# Side-chain replacements in an antibody Fv against a glutaredoxin

The target was a glutaredoxin from Salipaludibacillus, a member of a family of small thiol redox proteins. The site lay across helices, loops and a short stretch of strand, combining aromatic and basic side chains with exposed backbone.

Target sequence: MESKLIVYTSNGCPYCKQVGEFLEDNHAEFEERNISENKDFFREWKAANAMGTPLTCFGEMQVLGCNEKKLREMIKVSKKKQA

Starting Fv: VH: EVQLQQSGAELVRPGALVKLSCKASGFTDNFLIIHWVKQRPEQGLELIGWINIEYEDTIYDPKFQDKASITADTSSNTAYLQLSSLTSEDTAVYYCARQKGFSLDYWGQGTTLTVSS VL: DIKMTQSPSSMSASLGESVTITCKASRDISGALSWYQQKPWKSPKTLIYYASNLADGVPSRFSGSGSGQDYSLTISSLESDDTATYYCLQLSKSPPTFGSGTKLELK

Here is the predicted structure of the unmutated complex.
Amino acid sequence: MESKLIVYTSNGCPYCKQVGEFLEDNHAEFEERNISENKDFFREWKAANAMGTPLTCFGEMQVLGCNEKKLREMIKVSKKKQA
Amino acid sequence: EVQLQQSGAELVRPGALVKLSCKASGFTDNFLIIHWVKQRPEQGLELIGWINIEYEDTIYDPKFQDKASITADTSSNTAYLQLSSLTSEDTAVYYCARQKGFSLDYWGQGTTLTVSS
Amino acid sequence: DIKMTQSPSSMSASLGESVTITCKASRDISGALSWYQQKPWKSPKTLIYYASNLADGVPSRFSGSGSGQDYSLTISSLESDDTATYYCLQLSKSPPTFGSGTKLELK
């Protein structure tokens, strides 16, 4: 349930590919949840009170957009909990 | 051609109700987040709330929760702003705008609402 | 709600000068800030999105910068067509909020 990274994406999202590639390059497993294609994913994203995509989540940690520094911190935390 | 077409100007009396429209056309995907924006004469921009047209799911700025009702007709790709219990404070131009990513990248032409006794 | 403090509220400048307008957010908005130009009787026009990206068709003399809570719009080599009111908008947290605007007049 909270053992992996979740990336909320949308159709036509300018930065969603960039974040996905960053996570892959850092060997982080993640689940993509496209809010344009799934109403339940949209409501999860809305409940997070965010106003854009990509939104990367691990537990209560959230990174909006392409902040590589914050994404690296989140990846580090996620790998410690899985180790 | 991508555009947001808003309904025409309204002249109404205090206490009335009005429903403004914003038709989205030419967009290539179904996922449309439309914001409503209020601008009183000689004043700044205020967000009222927003709707996802396909899911008909909305959020309001708290200061407009008792004034505004935002709805949509998915089949016509149209968002609506209904304003109730009108007063002179509601006299403004109302814009709709589409959000994509971190931008309001398309704006309607605006609808002027005048509340006059 | 995230408060956007925009300054100055108004300014005058000469053709060819550079001016800078600032917006400060009450919380970290992660670069989710955009800048808009509005001329009298017209809809706002998008200038900058995601803090520093130039919107299509906008002259390169417009530039945006900033991160965290502090953001700036710079207009270099001012032209008469730049007479307008400028707004920032945060699109990080719902509800999105505008700055109060900066009215720019050329001398």

All structures and outcomes described here were predicted by computation, and none was measured. Binder residues carry the prefix VH or VL and are numbered sequentially along each chain; residues without a prefix belong to the target. Each variant was made from the running best and compared with it.

## VL S30->Q, K93->T and P96->G

Together, VL S30->Q, VL K93->T and VL P96->G improved the modelled interface. In CDR-L1, serine had only grazed L64 and K70, whereas the longer glutamine lay against L64 and hydrogen-bonded to its backbone. In CDR-L3, VL 93 remained peripheral, and glycine gave up the proline's packing against M51, which VL L91 now contacted. No single replacement could be credited, and all three were carried forward.

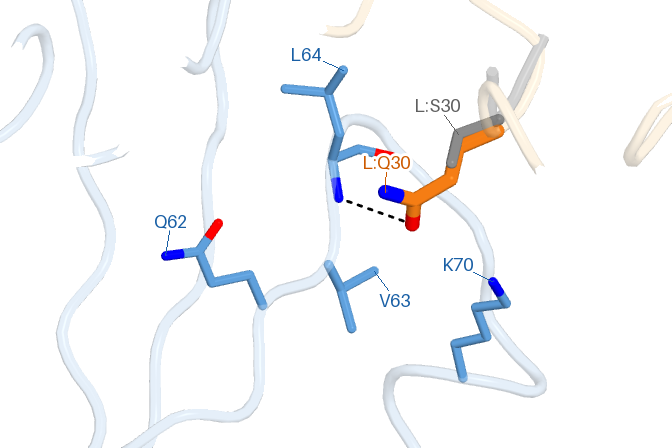
VL S30->Q near Q62, V63, L64 and K70, with the old side chain gray, the new one orange and target residues blue. Each close-up shows one of several predicted models, with close polar atoms joined by dashes; the description keeps to bonds found in a majority of the models.

## VH Y55->L

With VH Y55->L, the modelled interface deteriorated sharply. The CDR-H2 tyrosine had rested against K39 and F42 and hydrogen-bonded to the backbone of I35 and S36. Leucine retained only the packing, and its branched side chain may have fitted this surface less well than a flat ring. Tyrosine was kept.

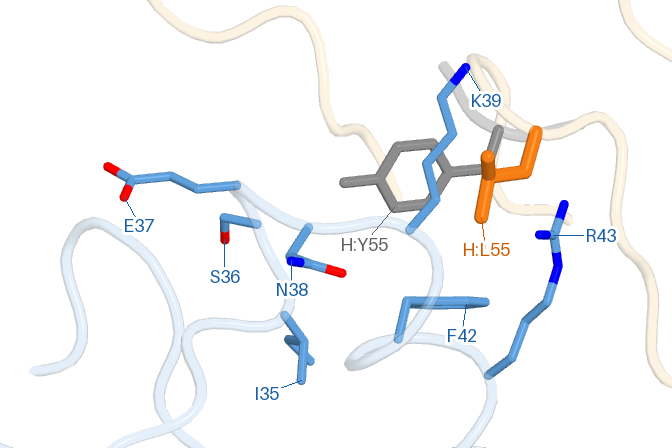
VH Y55->L beside target residues I35, S36, K39 and F42.

## VL S94->N

The modelled interface improved with VL S94->N, and this variant became the running best. The CDR-L3 serine had bonded to N49 backbone to backbone while touching M51. Asparagine preserved these contacts and added hydrogen bonding to N49, partly through its side-chain amide, whose greater reach plausibly explained the gain.

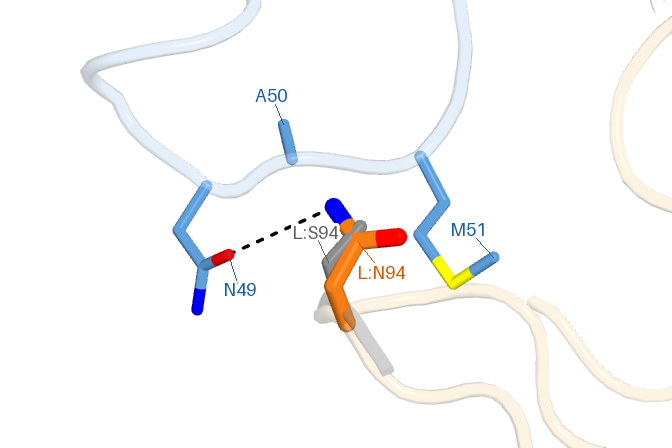
VL S94->N with target residues N49, A50 and M51.

## VL L91->M

VL L91->M left the modelled interface essentially unchanged. Leucine and methionine both lay against M51 from CDR-L3, suggesting that either hydrophobic side chain could cover it. The running best retained leucine.

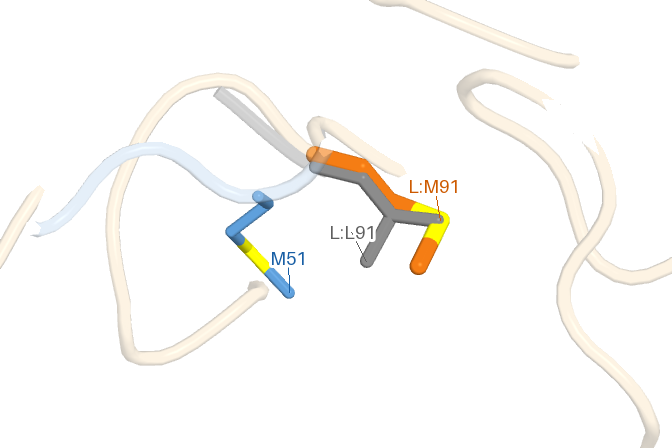
VL L91->M next to the target's M51.

## VH G101->D

The replacement VH G101->D improved the modelled interface and was carried forward. Glycine in CDR-H3 had merely brushed M51, whereas aspartate supplied a side chain that packed against Y15, a contact VH F102 gave up. Elsewhere, VH I33 met W45 and VH D57 gained a salt bridge to R43, while VH F31 left S10 and VL N94 lost its backbone-to-backbone bond with N49. The benefit may have come from placing a small side chain against the Y15 ring.

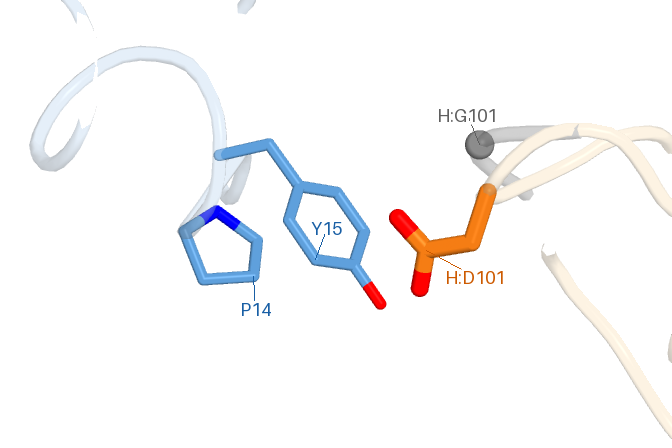
VH G101->D beside target residues P14 and Y15.

## VH D101->N

After VH D101->N, the modelled interface was much the same. Asparagine packed against Y15 as aspartate had, so shape probably mattered more here than charge. The salt bridge between VH D57 and R43 disappeared without evident cost. Aspartate stayed in the running best.

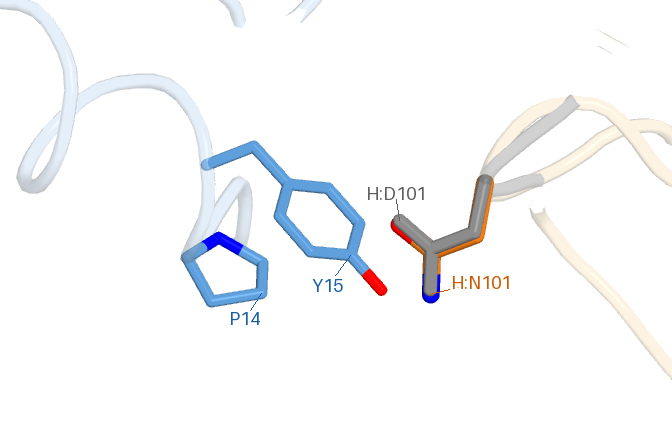
VH D101->N with P14 and Y15 of the target.

## VH Y55->W

VH Y55->W made no appreciable difference to the modelled interface and was not adopted. Tryptophan lost the tyrosine's hydrogen bonds to the backbone of I35, S36 and N38, but spread over S36, E37 and N38 as well as K39 and F42. A larger aromatic ring was apparently an adequate substitute.

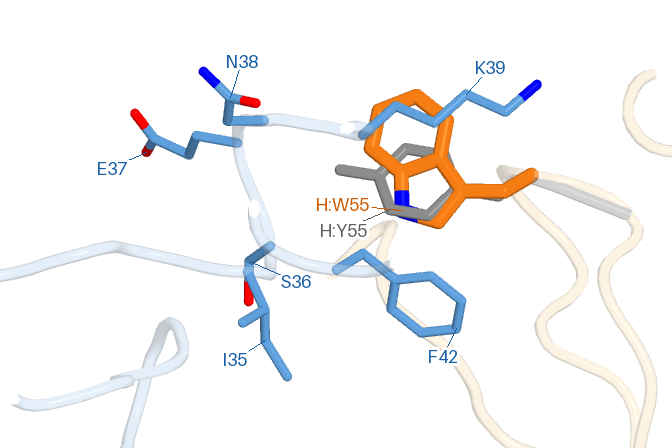
VH Y55->W against target residues I35 to K39 and F42.

## VL T93->K

The modelled interface held steady when VL T93->K restored the starting lysine. Threonine had made only glancing contact with N49 and M51, and lysine added an equally faint approach to Q62. Threonine was retained, although it had probably contributed little to the first variant's gain.

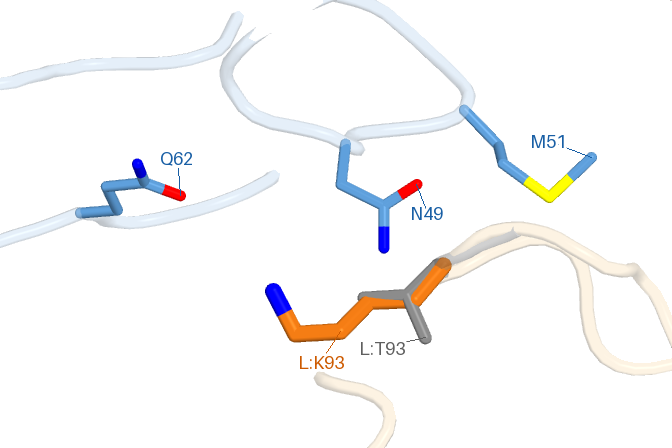
VL T93->K near target residues N49, M51 and Q62.

## VH Q99->N

Shortening a CDR-H3 side chain by VH Q99->N had little effect on the modelled interface. Both amides hydrogen-bonded to the backbone of M51, which seemed accessible at either length. Glutamine remained in place.

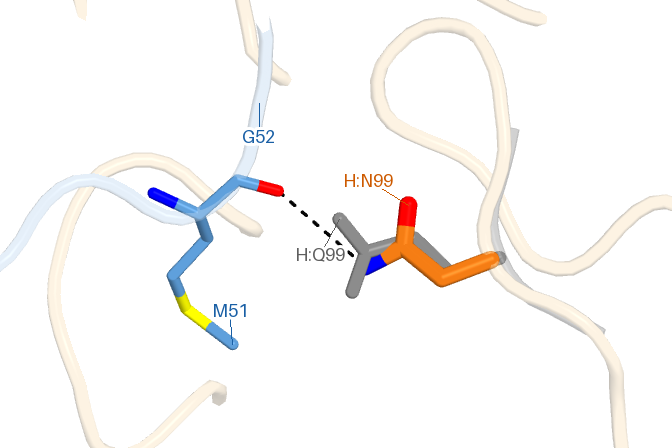
VH Q99->N beside the target's M51 and G52.

## VH F31->Y, VH Y55->D and VL Y49->I

Combining VH F31->Y, VH Y55->D and VL Y49->I made the modelled interface deteriorate severely, and none was kept. In CDR-H1, tyrosine reproduced the phenylalanine's packing against I35, S36 and F42. The framework position VL 49 lost only a marginal contact with Y15. Aspartate at VH 55, however, gave up the tyrosine's hydrogen bonds and packing and scarcely reached F42, from which VH W50 and VH D57 also withdrew. Loss of that ring was the likeliest cause, though it was not isolated here.

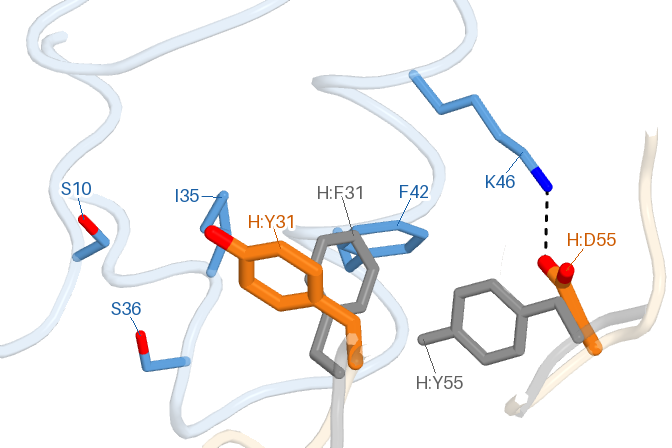
VH F31->Y and VH Y55->D near target residues I35, S36, F42 and K46, with the old binder laid onto the new pose.

## VH D57->Y

The modelled interface deteriorated with VH D57->Y. The CDR-H2 aspartate had packed against F42 and K46 and formed salt bridges with R43 and K46. Tyrosine lay along K39, F42 and R43 and hydrogen-bonded to R43, but no longer engaged K46. Neutral contacts apparently could not replace a negative charge facing this basic helix, and aspartate was kept.

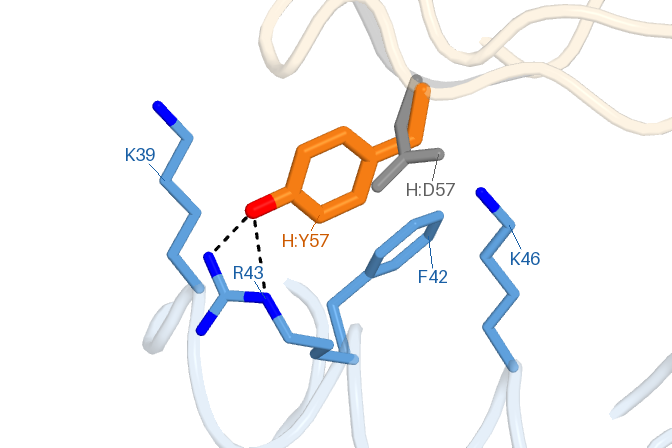
VH D57->Y among target residues K39, F42, R43 and K46.

## VH Y55->F

VH Y55->F left the modelled interface about where it had been. Lacking the hydroxyl, phenylalanine made no hydrogen bonds to I35, S36 or N38, yet still rested on K39 and F42. Leucine had touched the same residues and fared far worse, which pointed to the aromatic ring as the important feature. The running best kept tyrosine.

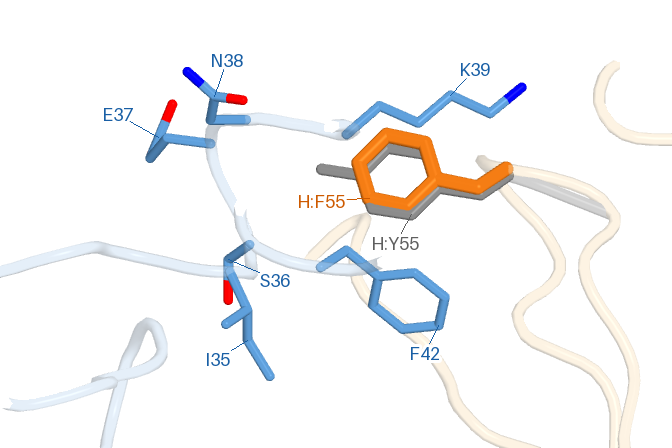
VH Y55->F with the target's I35 to K39 and F42.

## VH H35->Y, VH Y55->I and VL L91->K

In the variant carrying VH H35->Y, VH Y55->I and VL L91->K, the modelled interface deteriorated greatly. Tyrosine at VH 35 packed against M51, which histidine had hardly reached. Lysine at VL 91 stayed against M51 and gained a backbone hydrogen bond to it, while VL S92 lost its own. Isoleucine at VH 55 kept only the packing with K39 and F42, as leucine had. The missing ring was again a plausible cause, although a charge beside the hydrophobic M51 may also have been costly. The variant was discarded.

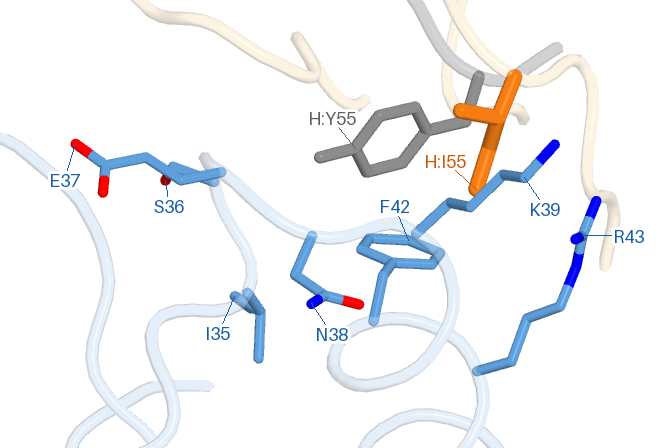
VH Y55->I near target residues I35 to K39, F42 and R43.

## VL A32->L, T93->K and N94->G

The modelled interface deteriorated steeply under VL A32->L, VL T93->K and VL N94->G, which were all dropped. Leucine packed against L64, which alanine had only skimmed, and lysine now engaged A48, N49, Q62 and L64. Glycine bonded to N49 through its backbone but lost the asparagine's side-chain bond and its packing against M51. VL S92 also lost its backbone bond to M51. These losses may have outweighed the added contacts, but the effect could not be assigned to one replacement.

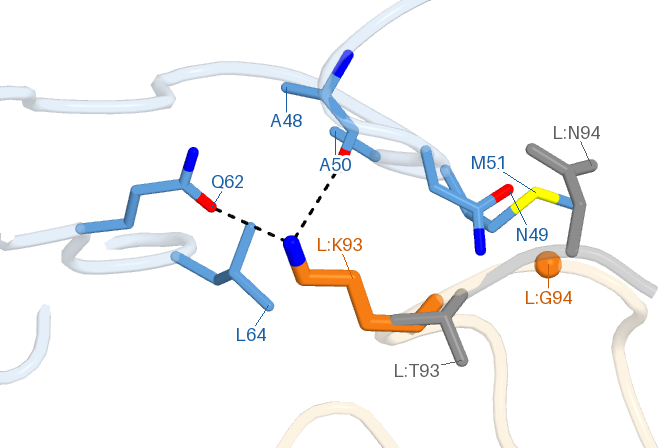
VL T93->K and VL N94->G with target residues A48 to M51, Q62 and L64.

## VL T93->A

With VL T93->A, the modelled interface was effectively unaltered. Alanine, like threonine, lay at the fringe of N49 and M51, consistent with a side chain that contributed little. The running best did not change.

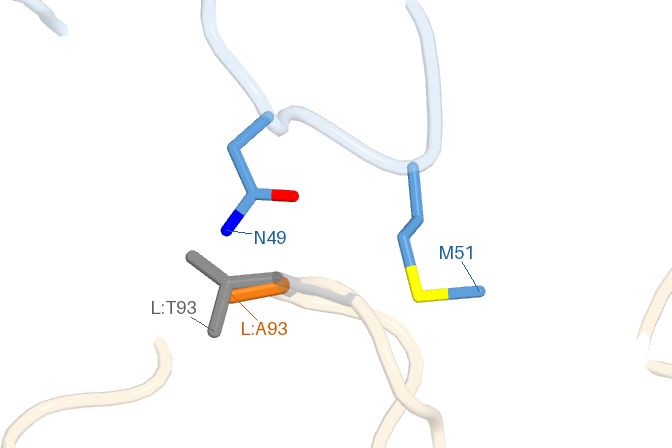
VL T93->A near the target's N49 and M51.

## VH Y55->F, VL T93->K and VL N94->G

When VH Y55->F, VL T93->K and VL N94->G were combined, the modelled interface deteriorated. Phenylalanine packed against N38, K39 and F42 without the tyrosine's hydrogen bonds, and lysine contacted N49 and Q62. Glycine again lacked the side-chain bond to N49 and the contact with M51. Because the other two replacements had each been neutral alone, glycine was the probable cause, although a joint effect remained possible. None was carried forward.

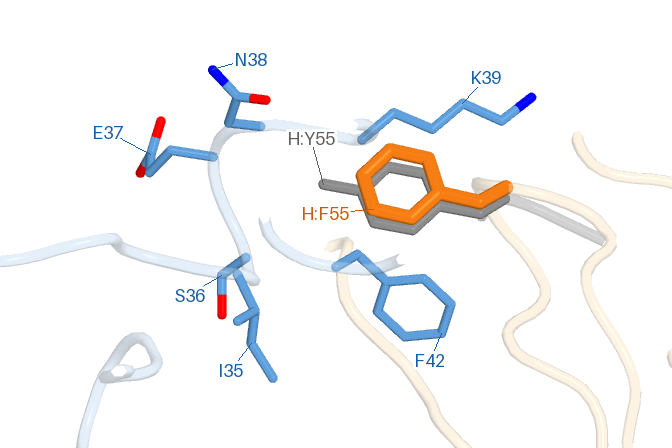
VH Y55->F beside target residues N38, K39 and F42.

## VH I33->F, VL Y50->D and VL N94->D

VH I33->F, VL Y50->D and VL N94->D together caused the modelled interface to deteriorate and were set aside. Phenylalanine added F42 to the isoleucine's contact with W45. In CDR-L2, aspartate stayed against Y15 and hydrogen-bonded to it, but lost the tyrosine's bond to the C66 backbone. At VL 94, aspartate bonded to N49 only through its backbone, perhaps because a carboxylate cannot donate a hydrogen bond as an amide can. VH Q99 also lost its bond to M51, and VH D101 left Y15, so no single cause stood out.

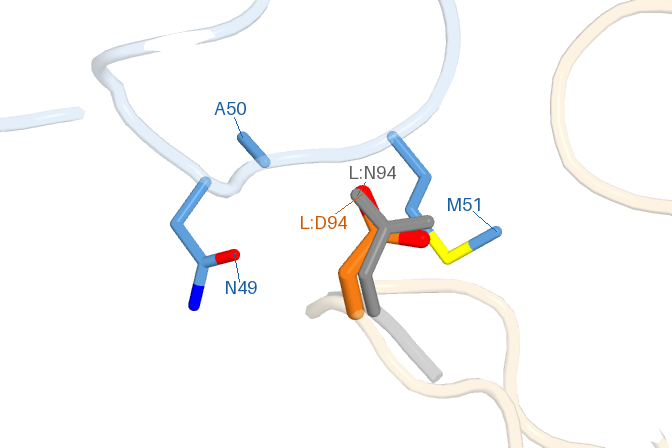
VL N94->D with N49, A50 and M51 of the target.

## VH D57->R

On reversing a charge with VH D57->R, the modelled interface deteriorated drastically, and aspartate was retained. The complex could not be modelled reliably, so there were no new contacts to interpret. Repulsion from R43 and K46, the aspartate's former salt-bridge partners, was a reasonable inference.

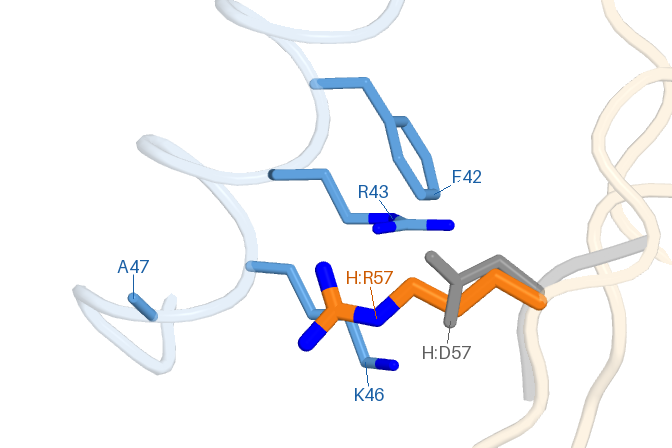
VH D57->R near target residues F42, R43, K46 and A47, with the variant laid onto the earlier design's pose.

## The final design and what the predictions favored

The best design overall carried VH G101->D with VL S30->Q, VL K93->T, VL S94->N and VL P96->G. Its interface was confidently predicted and, as modelled, greatly improved over the start.

Final Fv: VH: EVQLQQSGAELVRPGALVKLSCKASGFTDNFLIIHWVKQRPEQGLELIGWINIEYEDTIYDPKFQDKASITADTSSNTAYLQLSSLTSEDTAVYYCARQKDFSLDYWGQGTTLTVSS VL: DIKMTQSPSSMSASLGESVTITCKASRDIQGALSWYQQKPWKSPKTLIYYASNLADGVPSRFSGSGSGQDYSLTISSLESDDTATYYCLQLSTNPGTFGSGTKLELK

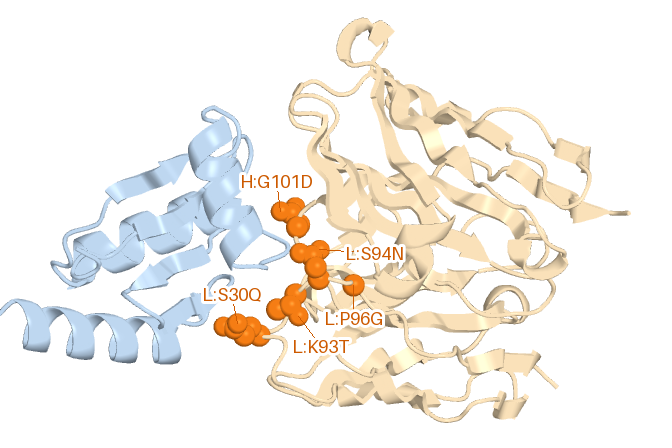
The final complex, with the target pale blue, the binder pale orange and side chains that differ from the start as orange spheres.

The clearest preferences lay in CDR-H2. The predictions favored an aromatic ring at VH 55 against K39 and F42, whether tyrosine, phenylalanine or tryptophan, and an acidic residue at VH 57 facing R43 and K46. Around them, VH F31, VH I33 and VH W50 covered the patch formed by F42 and W45.

At the loop from N49 to M51, they favored asparagine at VL 94, alongside leucine or methionine at VL 91 and an amide at VH 99. Aspartate or asparagine at VH 101 suited Y15. Glutamine at VL 30 reached L64, though its benefit was seen only in combination, and VL 93 tolerated threonine, lysine or alanine.

The predictions disfavored a non-aromatic residue at VH 55 and tyrosine or, especially, arginine at VH 57. Less certainly, since the evidence came from combined replacements, they also disfavored removing the amide at VL 94 or disturbing the backbone bond between VL S92 and M51.